The target is a macro domain-containing protein from Porphyromonas, possibly one domain of a longer chain.

Target sequence: MTARQLPNGWQQLSDRSDSQYTPECISVLQENEIFIFGSNLLGRHMGGAARTAHRVFNAEMGVFEGLTGQAYALPTLDKDMHPVTPEALRASFHRLLLFVLDHSKLTFYLTEVGCGIAGWPIEDVRDLLWKAVRELSEEAYELRAMPTNLLIPKRFSKS

Starting binder, a 63-residue minibinder: MTLEEIIKELEKTYPDDLVFALMRKAAIVFPDTPLDEVLAAFLKDPDEELIKKAEEMMKKGGK

The predicted pose of the binder on its target:
Amino acid sequence: MTARQLPNGWQQLSDRSDSQYTPECISVLQENEIFIFGSNLLGRHMGGAARTAHRVFNAEMGVFEGLTGQAYALPTLDKDMHPVTPEALRASFHRLLLFVLDHSKLTFYLTEVGCGIAGWPIEDVRDLLWKAVRELSEEAYELRAMPTNLLIPKRFSKS
Amino acid sequence: MTLEEIIKELEKTYPDDLVFALMRKAAIVFPDTPLDEVLAAFLKDPDEELIKKAEEMMKKGGK
């Protein structure tokens, strides 16, 4: 069997130091750095990481998915403040990963999206993130790799 | 009133992060009632127990 190779833009997590995981508290970003936060489908960025994203990193009110300012909204709650479906969250991770790969000059910091007030179990969110990785690249999934320019929470690195 | 109008009215009395926690807690406690109906009733007759629960949720989320 030939050695497996990662596609361009991916890095094995085993090659990362502890400083290459999302810090627990992010209060300042360099110009090329992006804060990924959990949102609701109302685009009301009023609590938890979403409040920081709006107040500090200029996330636009009303925008529930994608990049505004220095913040990327990733929906974890619907318009009624209920959890989105697991399929919807996985699909949002799929779109996020494609966006990250397409913007190699930006550095993205994924927070523990949905795991605060939204109430998603850590392992559920982690598993959906890795399912989205697998959809993009079986090799990246098997080698436990992430886009080189995406930092993830340490708790999302374990299966 | 629309949900947006209700949120603006709540923000006159409560900090924006508490309003967010109230919205989430209202959705948990009353899962089968549209959120705008629950919060409109709250505007007319604020529920002290719901406020307390929302404040507790904020403190846990902040740690």

The site consists mostly of target loops. One carries L42, R44 and M46, another runs from L77 to P83 and includes M81, and a third presents I117 and A118. A nearby target helix supplies R51 and R55. The binder meets this surface chiefly with helices 1 and 2, with smaller contributions from helices 3 and 4. All structures and binding effects here are computed, and none has been tested by experiment.

## Step 1: L35R

Binder L35, in helix 3, rests against target D80 and M81. With arginine in its place, the complex is predicted to be far less stable. The model cannot place the variant reliably. Although arginine could pair with D80, the leucine's nonpolar contact probably matters more.

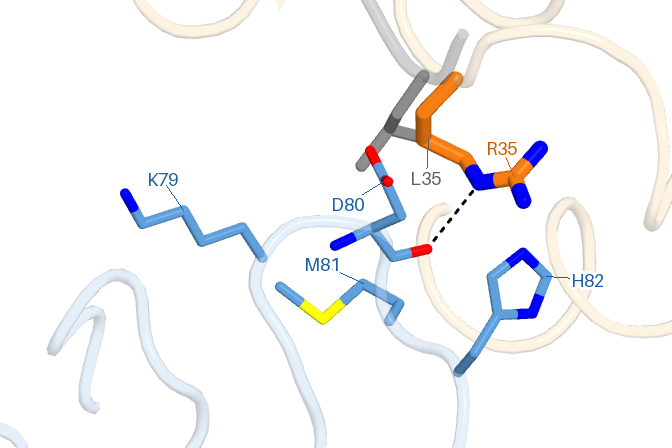
L35R near target D80 and M81, with the old side chain gray, the new one orange and target residues blue. Each close-up shows one of several predicted models, with close polar atoms joined by dashes; only those that persist from model to model count as bonds in the text.

## Step 2: F20H and M23Y

In binder helix 2, F20 touches target M46, G47, M81 and I117, while M23 touches M81. Set against the working design, the double mutant shows far inferior predicted binding. Its position on the target is uncertain. Both mutations bring polar groups to a greasy patch, a plausible cost, but their effects cannot be separated.

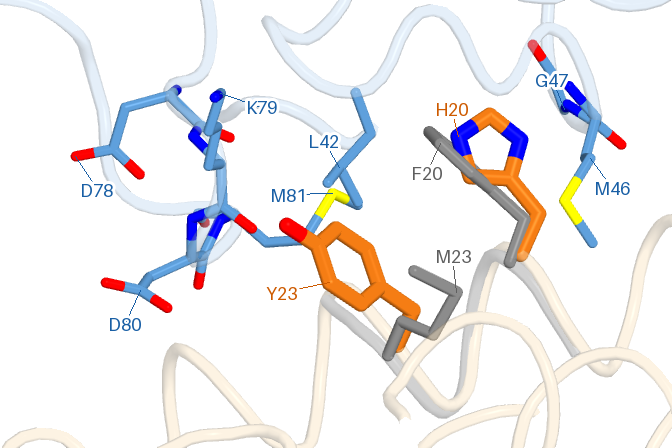
F20H and M23Y, laid onto the earlier design's pose, near target M46, G47 and M81.

## Step 3: E4A and I7G

In binder helix 1, E4 forms a salt bridge with target R44, and I7 lies against R44 and M46. Predicted affinity for the variant drops sharply. No dependable pose emerges. Charge and packing are removed together, and glycine tends to loosen helices, so several causes are possible.

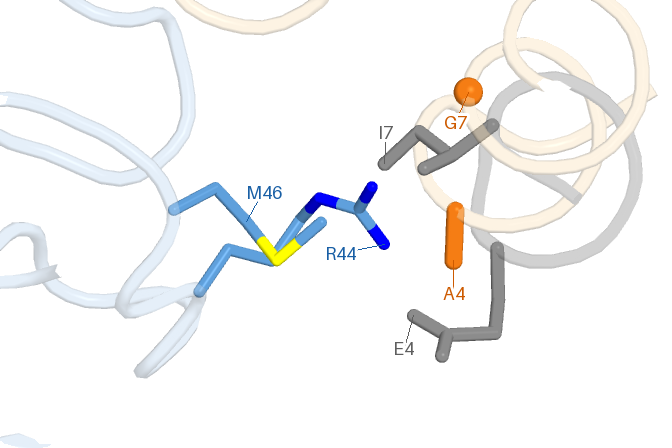
E4A and I7G beside target R44 and M46.

## Step 4: D16Y

Binder D16, in helix 2, pairs with target R51 through a salt bridge. When tyrosine is introduced, the modelled complex is weaker. The binding geometry is unresolved, but the large ring may be hard to accommodate here.

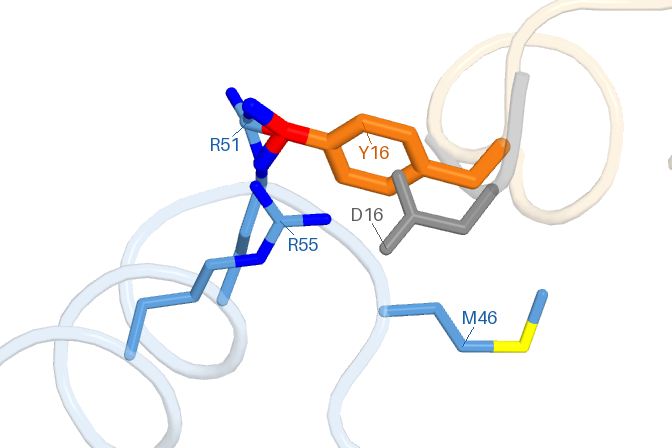
D16Y beside target M46, R51 and R55.

## Step 5: F20I, M57L and K63Q

Binder F20 sits among target M46, G47, M81 and I117, M57 in helix 4 touches I117, and the terminal K63 has no lasting contact. With all three mutations, the complex is expected to be more stable, and this becomes the working design.

I20 touches M46 and M81, L57 keeps I117, and Q63 makes no stable contact. Target M46 gains contact with binder D16 while losing I7 and V19. Branched aliphatic side chains may fit this surface better, though no single mutation can take the credit.

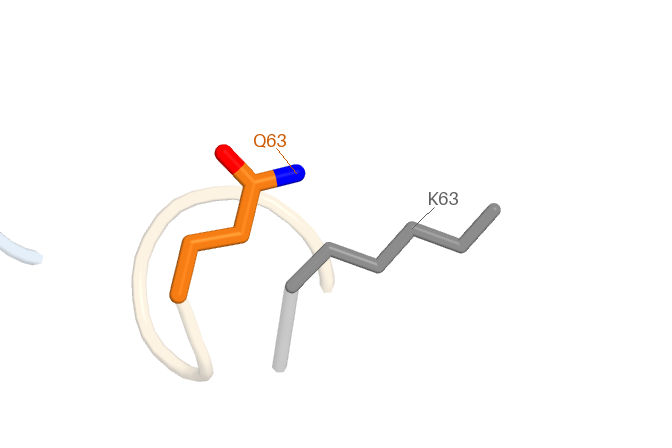
K63Q, with no target residue close enough to be drawn.

## Step 6: M58L

Binder M58, in helix 4, has no persistent contact with the target. Compared with the working design, the leucine variant shows superior predicted binding and is carried forward.

L58 just grazes target I117. Binder R24 gains contact with A118 and gives up its hydrogen bond to the I117 backbone. The benefit may come from a subtle resettling against this loop.

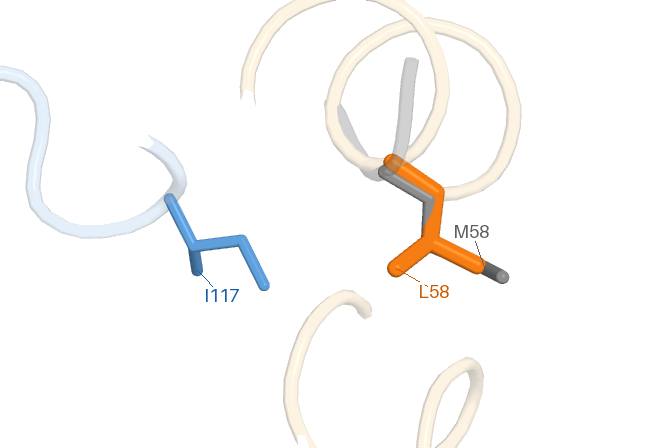
M58L near target I117.

## Step 7: E11Q and R24V

Binder E11, in helix 1, forms a salt bridge with target R44. R24, in helix 2, touches target L77, M81, I117 and A118 and hydrogen-bonds to the backbones of M81 and A118. Predicted affinity for the double mutant falls steeply.

Q11 now contacts M46, and V24 reaches only M81 and I117, without hydrogen bonds. Elsewhere, binder I7, D17 and V19 gain contact with M46, but contacts to L42 and R51 disappear. Losing arginine's reach is a likely cause, although this step does not isolate it.

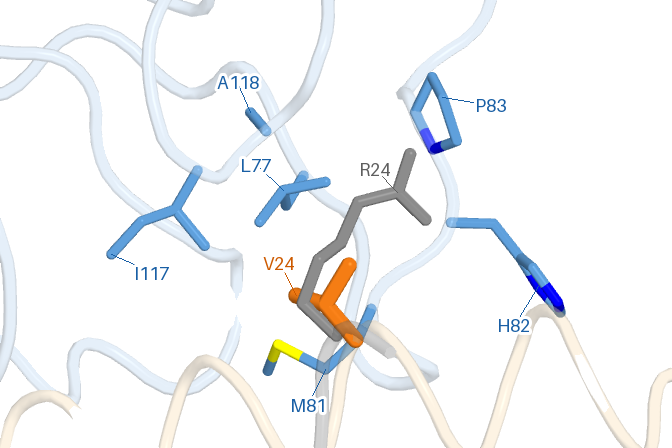
R24V among target L77, M81, I117 and A118.

## Step 8: R24W

Binder R24 bridges the target's M81 and I117 loops. When tryptophan alone is introduced, the computed complex is much weaker. The variant finds no convincing placement. A rigid ring presumably cannot reproduce arginine's long reach and its hydrogen bonds to both loops.

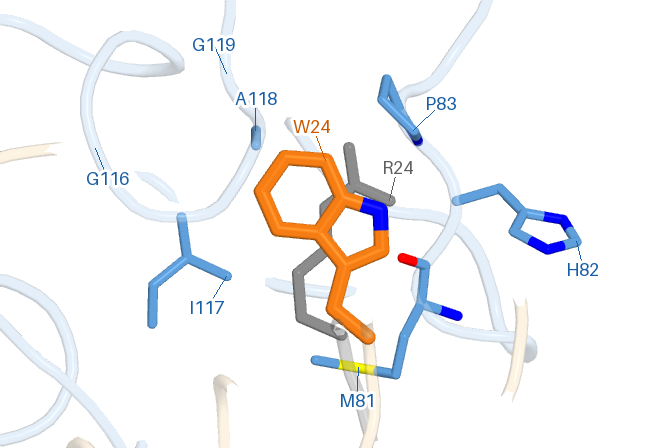
R24W near target M81, I117 and A118.

## Step 9: V29K and T33K

Binder V29, in helix 2, and T33, in the following loop, make no regular contact with the target. If both become lysine, the complex is predicted to be more stable, so both join the working design.

Neither lysine engages the target, though binder I20 gains contact with I117. The contacts do not clearly explain the improvement, which may be indirect.

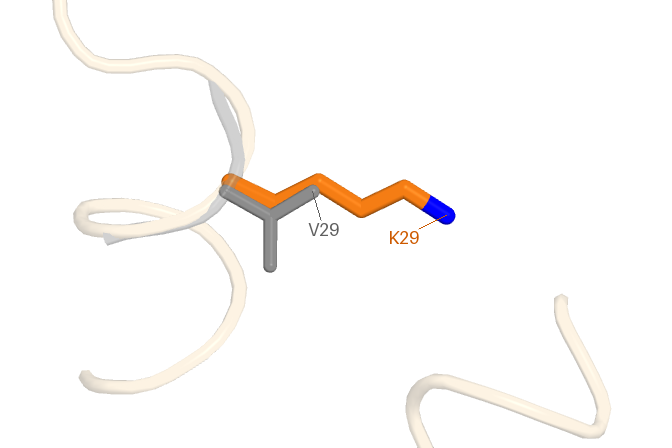
V29K, with no target residue near enough to be drawn.

## Step 10: R24E

Binder R24 donates hydrogen bonds to the target backbone at M81 and A118. Against the working design, the glutamate variant's predicted binding is far inferior. No trustworthy pose is found. Glutamate is shorter and cannot donate to backbone carbonyls, so, like valine and tryptophan, it probably fails to tie the loops together.

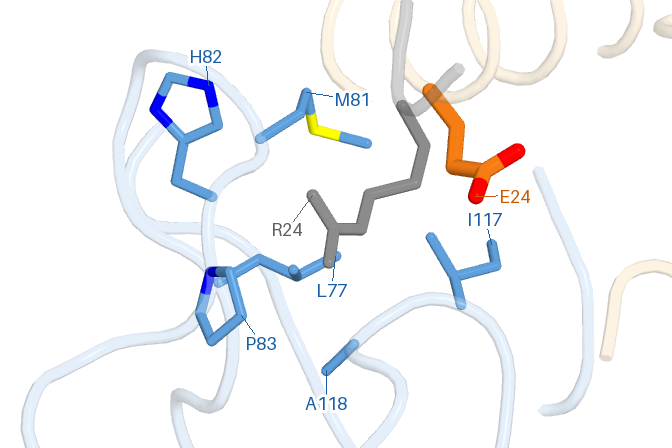
R24E near target L77, M81, I117 and A118.

## Step 11: D16S

Binder D16 now touches target M46 and forms salt bridges with R51 and R55. Predicted affinity for the serine variant stays about the same, and the working design keeps D16.

S16 retains only M46. Among other shifts, binder E4 pairs with R44 and V19 meets M46, while I20 loses I117. The salt bridges at 16 seem dispensable or easily compensated, which suggests that tyrosine's problem in step 4 is bulk.

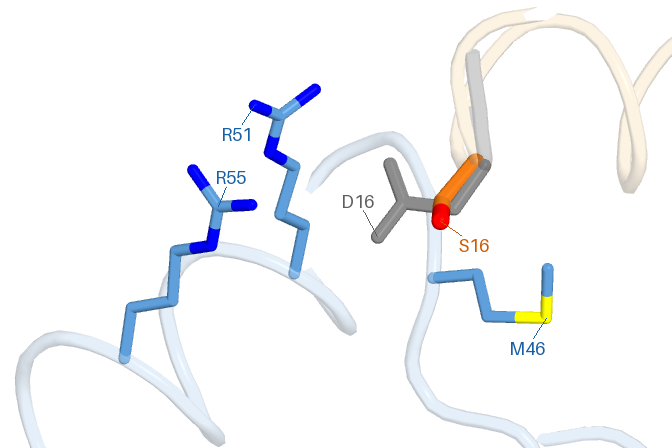
D16S beside target M46, R51 and R55.

## Step 12: L35R

Binder L35 still lies against target D80 and M81. When arginine is introduced into the current working design, the modelled complex is much weaker. R35 touches D80 without a salt bridge and loses M81. This supports the inference that position 35 serves as nonpolar cover for that methionine.

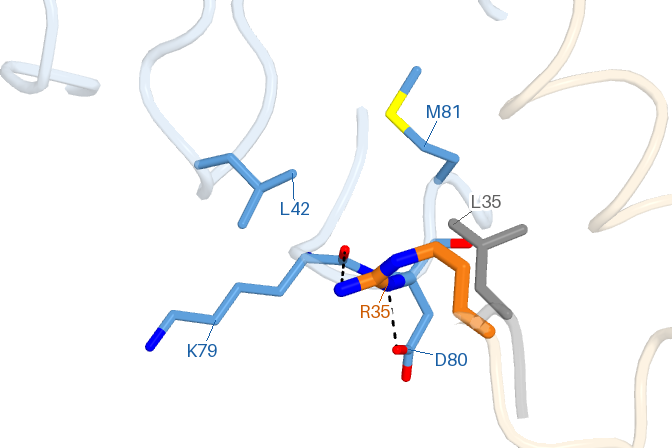
L35R near target K79, D80 and M81.

## Step 13: A27Q and L58M

Binder A27, in helix 2, touches target M81, and L58 brushes I117. With both mutations, the complex is expected to be far less stable.

Q27 keeps M81 and adds a hydrogen bond to H82, while M58 loses I117. Binder E4 pairs with R44, and R24 regains its bond to the I117 backbone. New hydrogen bonds evidently do not guarantee improvement. Reversing step 6 probably contributes to the loss, as may crowding at 27.

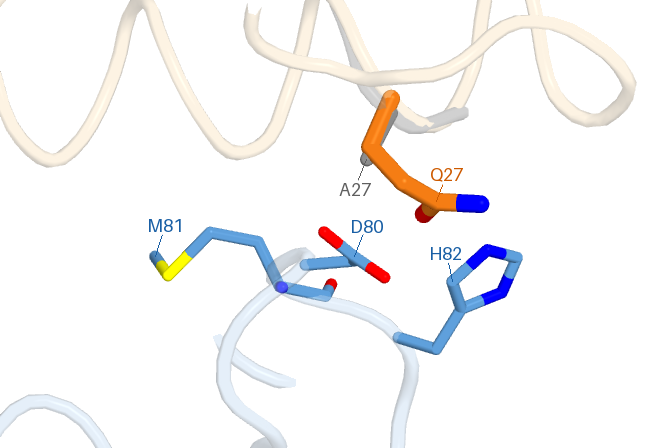
A27Q beside target D80, M81 and H82.

## Step 14: A27K

Binder A27 offers only a methyl group to target M81. Set against the working design, the lysine variant shows far inferior predicted binding. K27 touches D80, M81 and H82 but forms no salt bridge. Taken with glutamine, this suggests that long polar side chains suit this close approach poorly.

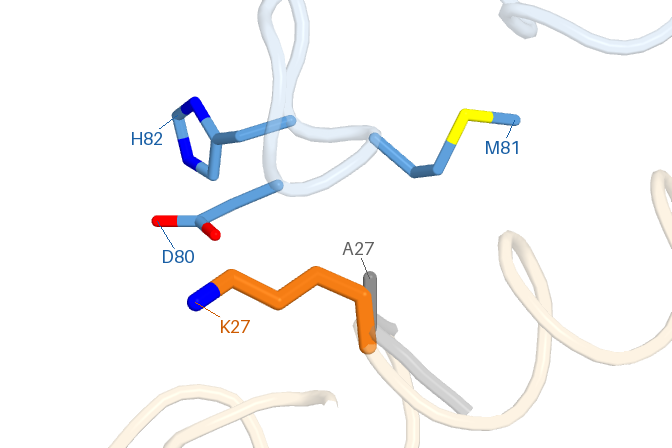
A27K beside target D80, M81 and H82.

## Step 15: L3F

Binder L3, in helix 1, sits against target L42. Predicted affinity for the phenylalanine variant goes down markedly. F3 still touches L42, and binder E4 gains a salt bridge with R44. The contacts leave the loss unexplained, though the ring's shape may fit poorly.

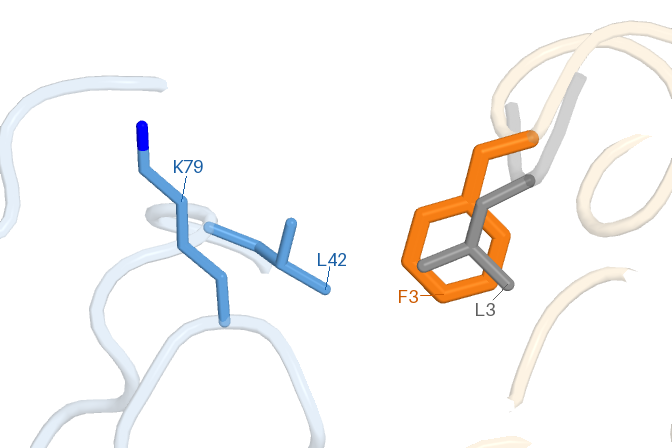
L3F near target L42 and K79.

## Step 16: E11L

Binder E11 makes a salt bridge with target R44. When leucine is introduced, the computed complex is tighter, and the mutation enters the working design.

L11 lies against M46, while binder E4 pairs with R44. D17 forms a backbone-to-backbone hydrogen bond with M46, D16 replaces D17 in packing against R51, and I20 loses I117. Covering the methionine is probably worth more than an exposed ion pair that another glutamate can supply.

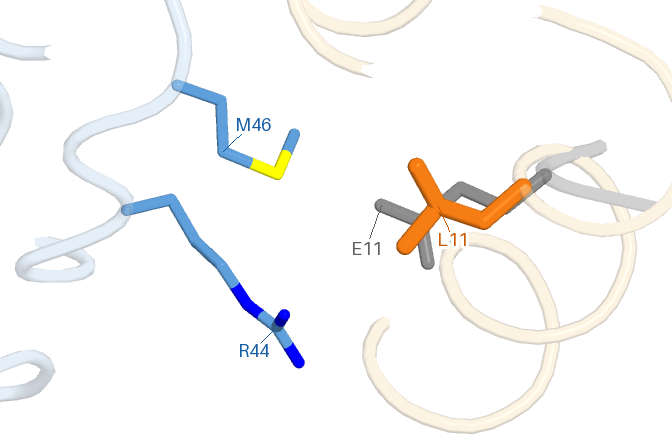
E11L beside target R44 and M46.

## Step 17: L11A, D16T and L57I

Binder L11 touches target M46, D16 contacts M46, R51 and R55, and L57 touches I117. With these three mutations, the complex is predicted to be far less stable.

A11 no longer reaches the target. T16 touches M46 and hydrogen-bonds to its backbone but loses both arginines, and I57 only skims G116 and I117. Binder I20 trades M81 for I117, while I7 gains M46 and L58 settles against I117. Weakened packing at 11 and 57 is a plausible cause, but the blame cannot be apportioned.

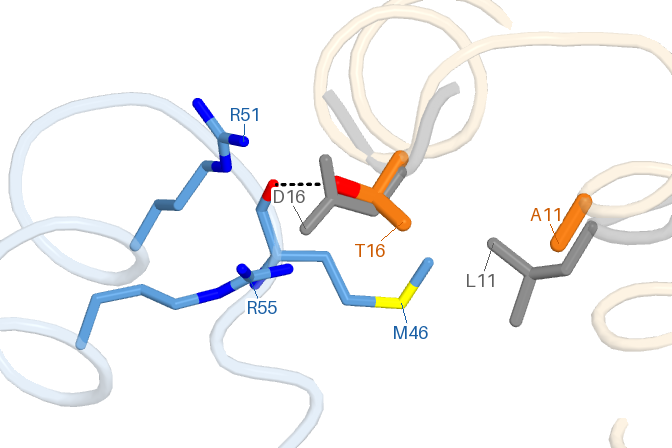
L11A and D16T near target M46, R51 and R55.

## Step 18: D17I, L35K and Q63E

Binder D17 bonds through its backbone to target M46, L35 touches D80 and M81, and Q63 lightly brushes G48, A49, G116 and I117. Compared with the working design, the variant's predicted binding is far inferior. Its placement is too uncertain to interpret. L35K resembles the unfavorable L35R, although the other mutations may also contribute.

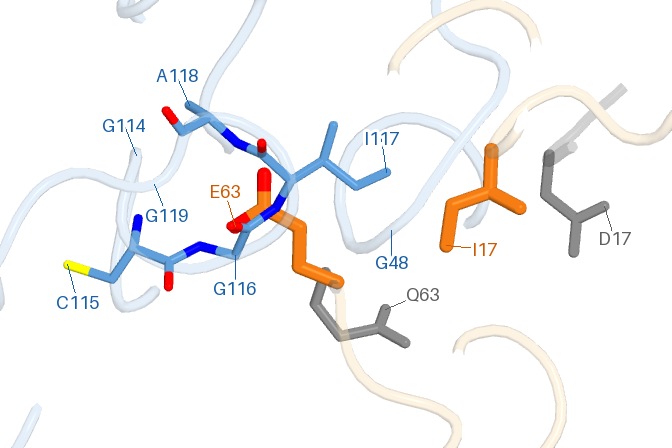
Q63E and D17I, laid onto the earlier design's pose, with target G48, G116 and I117.

## The final design

The best design is the one from step 16, carrying E11L, F20I, V29K, T33K, M57L, M58L and K63Q. It is predicted to bind far better than the starting binder, with a confidently modelled interface.

Final sequence: MTLEEIIKELLKTYPDDLVIALMRKAAIKFPDKPLDEVLAAFLKDPDEELIKKAEELLKKGGQ

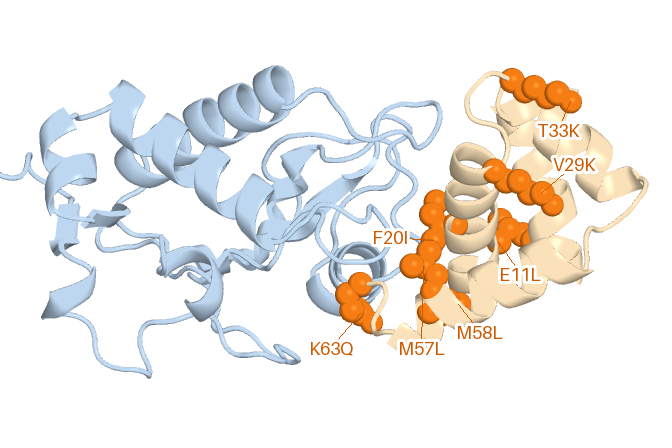
The whole final complex, with the target pale blue, the binder pale orange and side chains that differ from the start as orange spheres.

## What this target wants

The predictions favor aliphatic packing around the target's two methionines and I117. Binder L11, V19 and I20 cover M46, while I20, M23, A27 and L35 surround M81. Leucines at 57 and 58 suit the I117 side, and leucine at 3 suits L42. Support for I20 and L57 comes only from combined mutations.

The clearest polar preference is arginine at binder position 24, which spans two target loops and hydrogen-bonds to their backbones. Exposed salt bridges look more negotiable: position 11 does better with leucine, and position 16 accepts serine as well as aspartate. Binder E4 and I7, both facing target R44, are worth keeping, though they are only tested together.

The predictions argue against replacing R24, putting positive charge at 35, long polar side chains at 27, and aromatic rings at 3 or 16. Close nonpolar fit appears to count for more than simply adding contacts.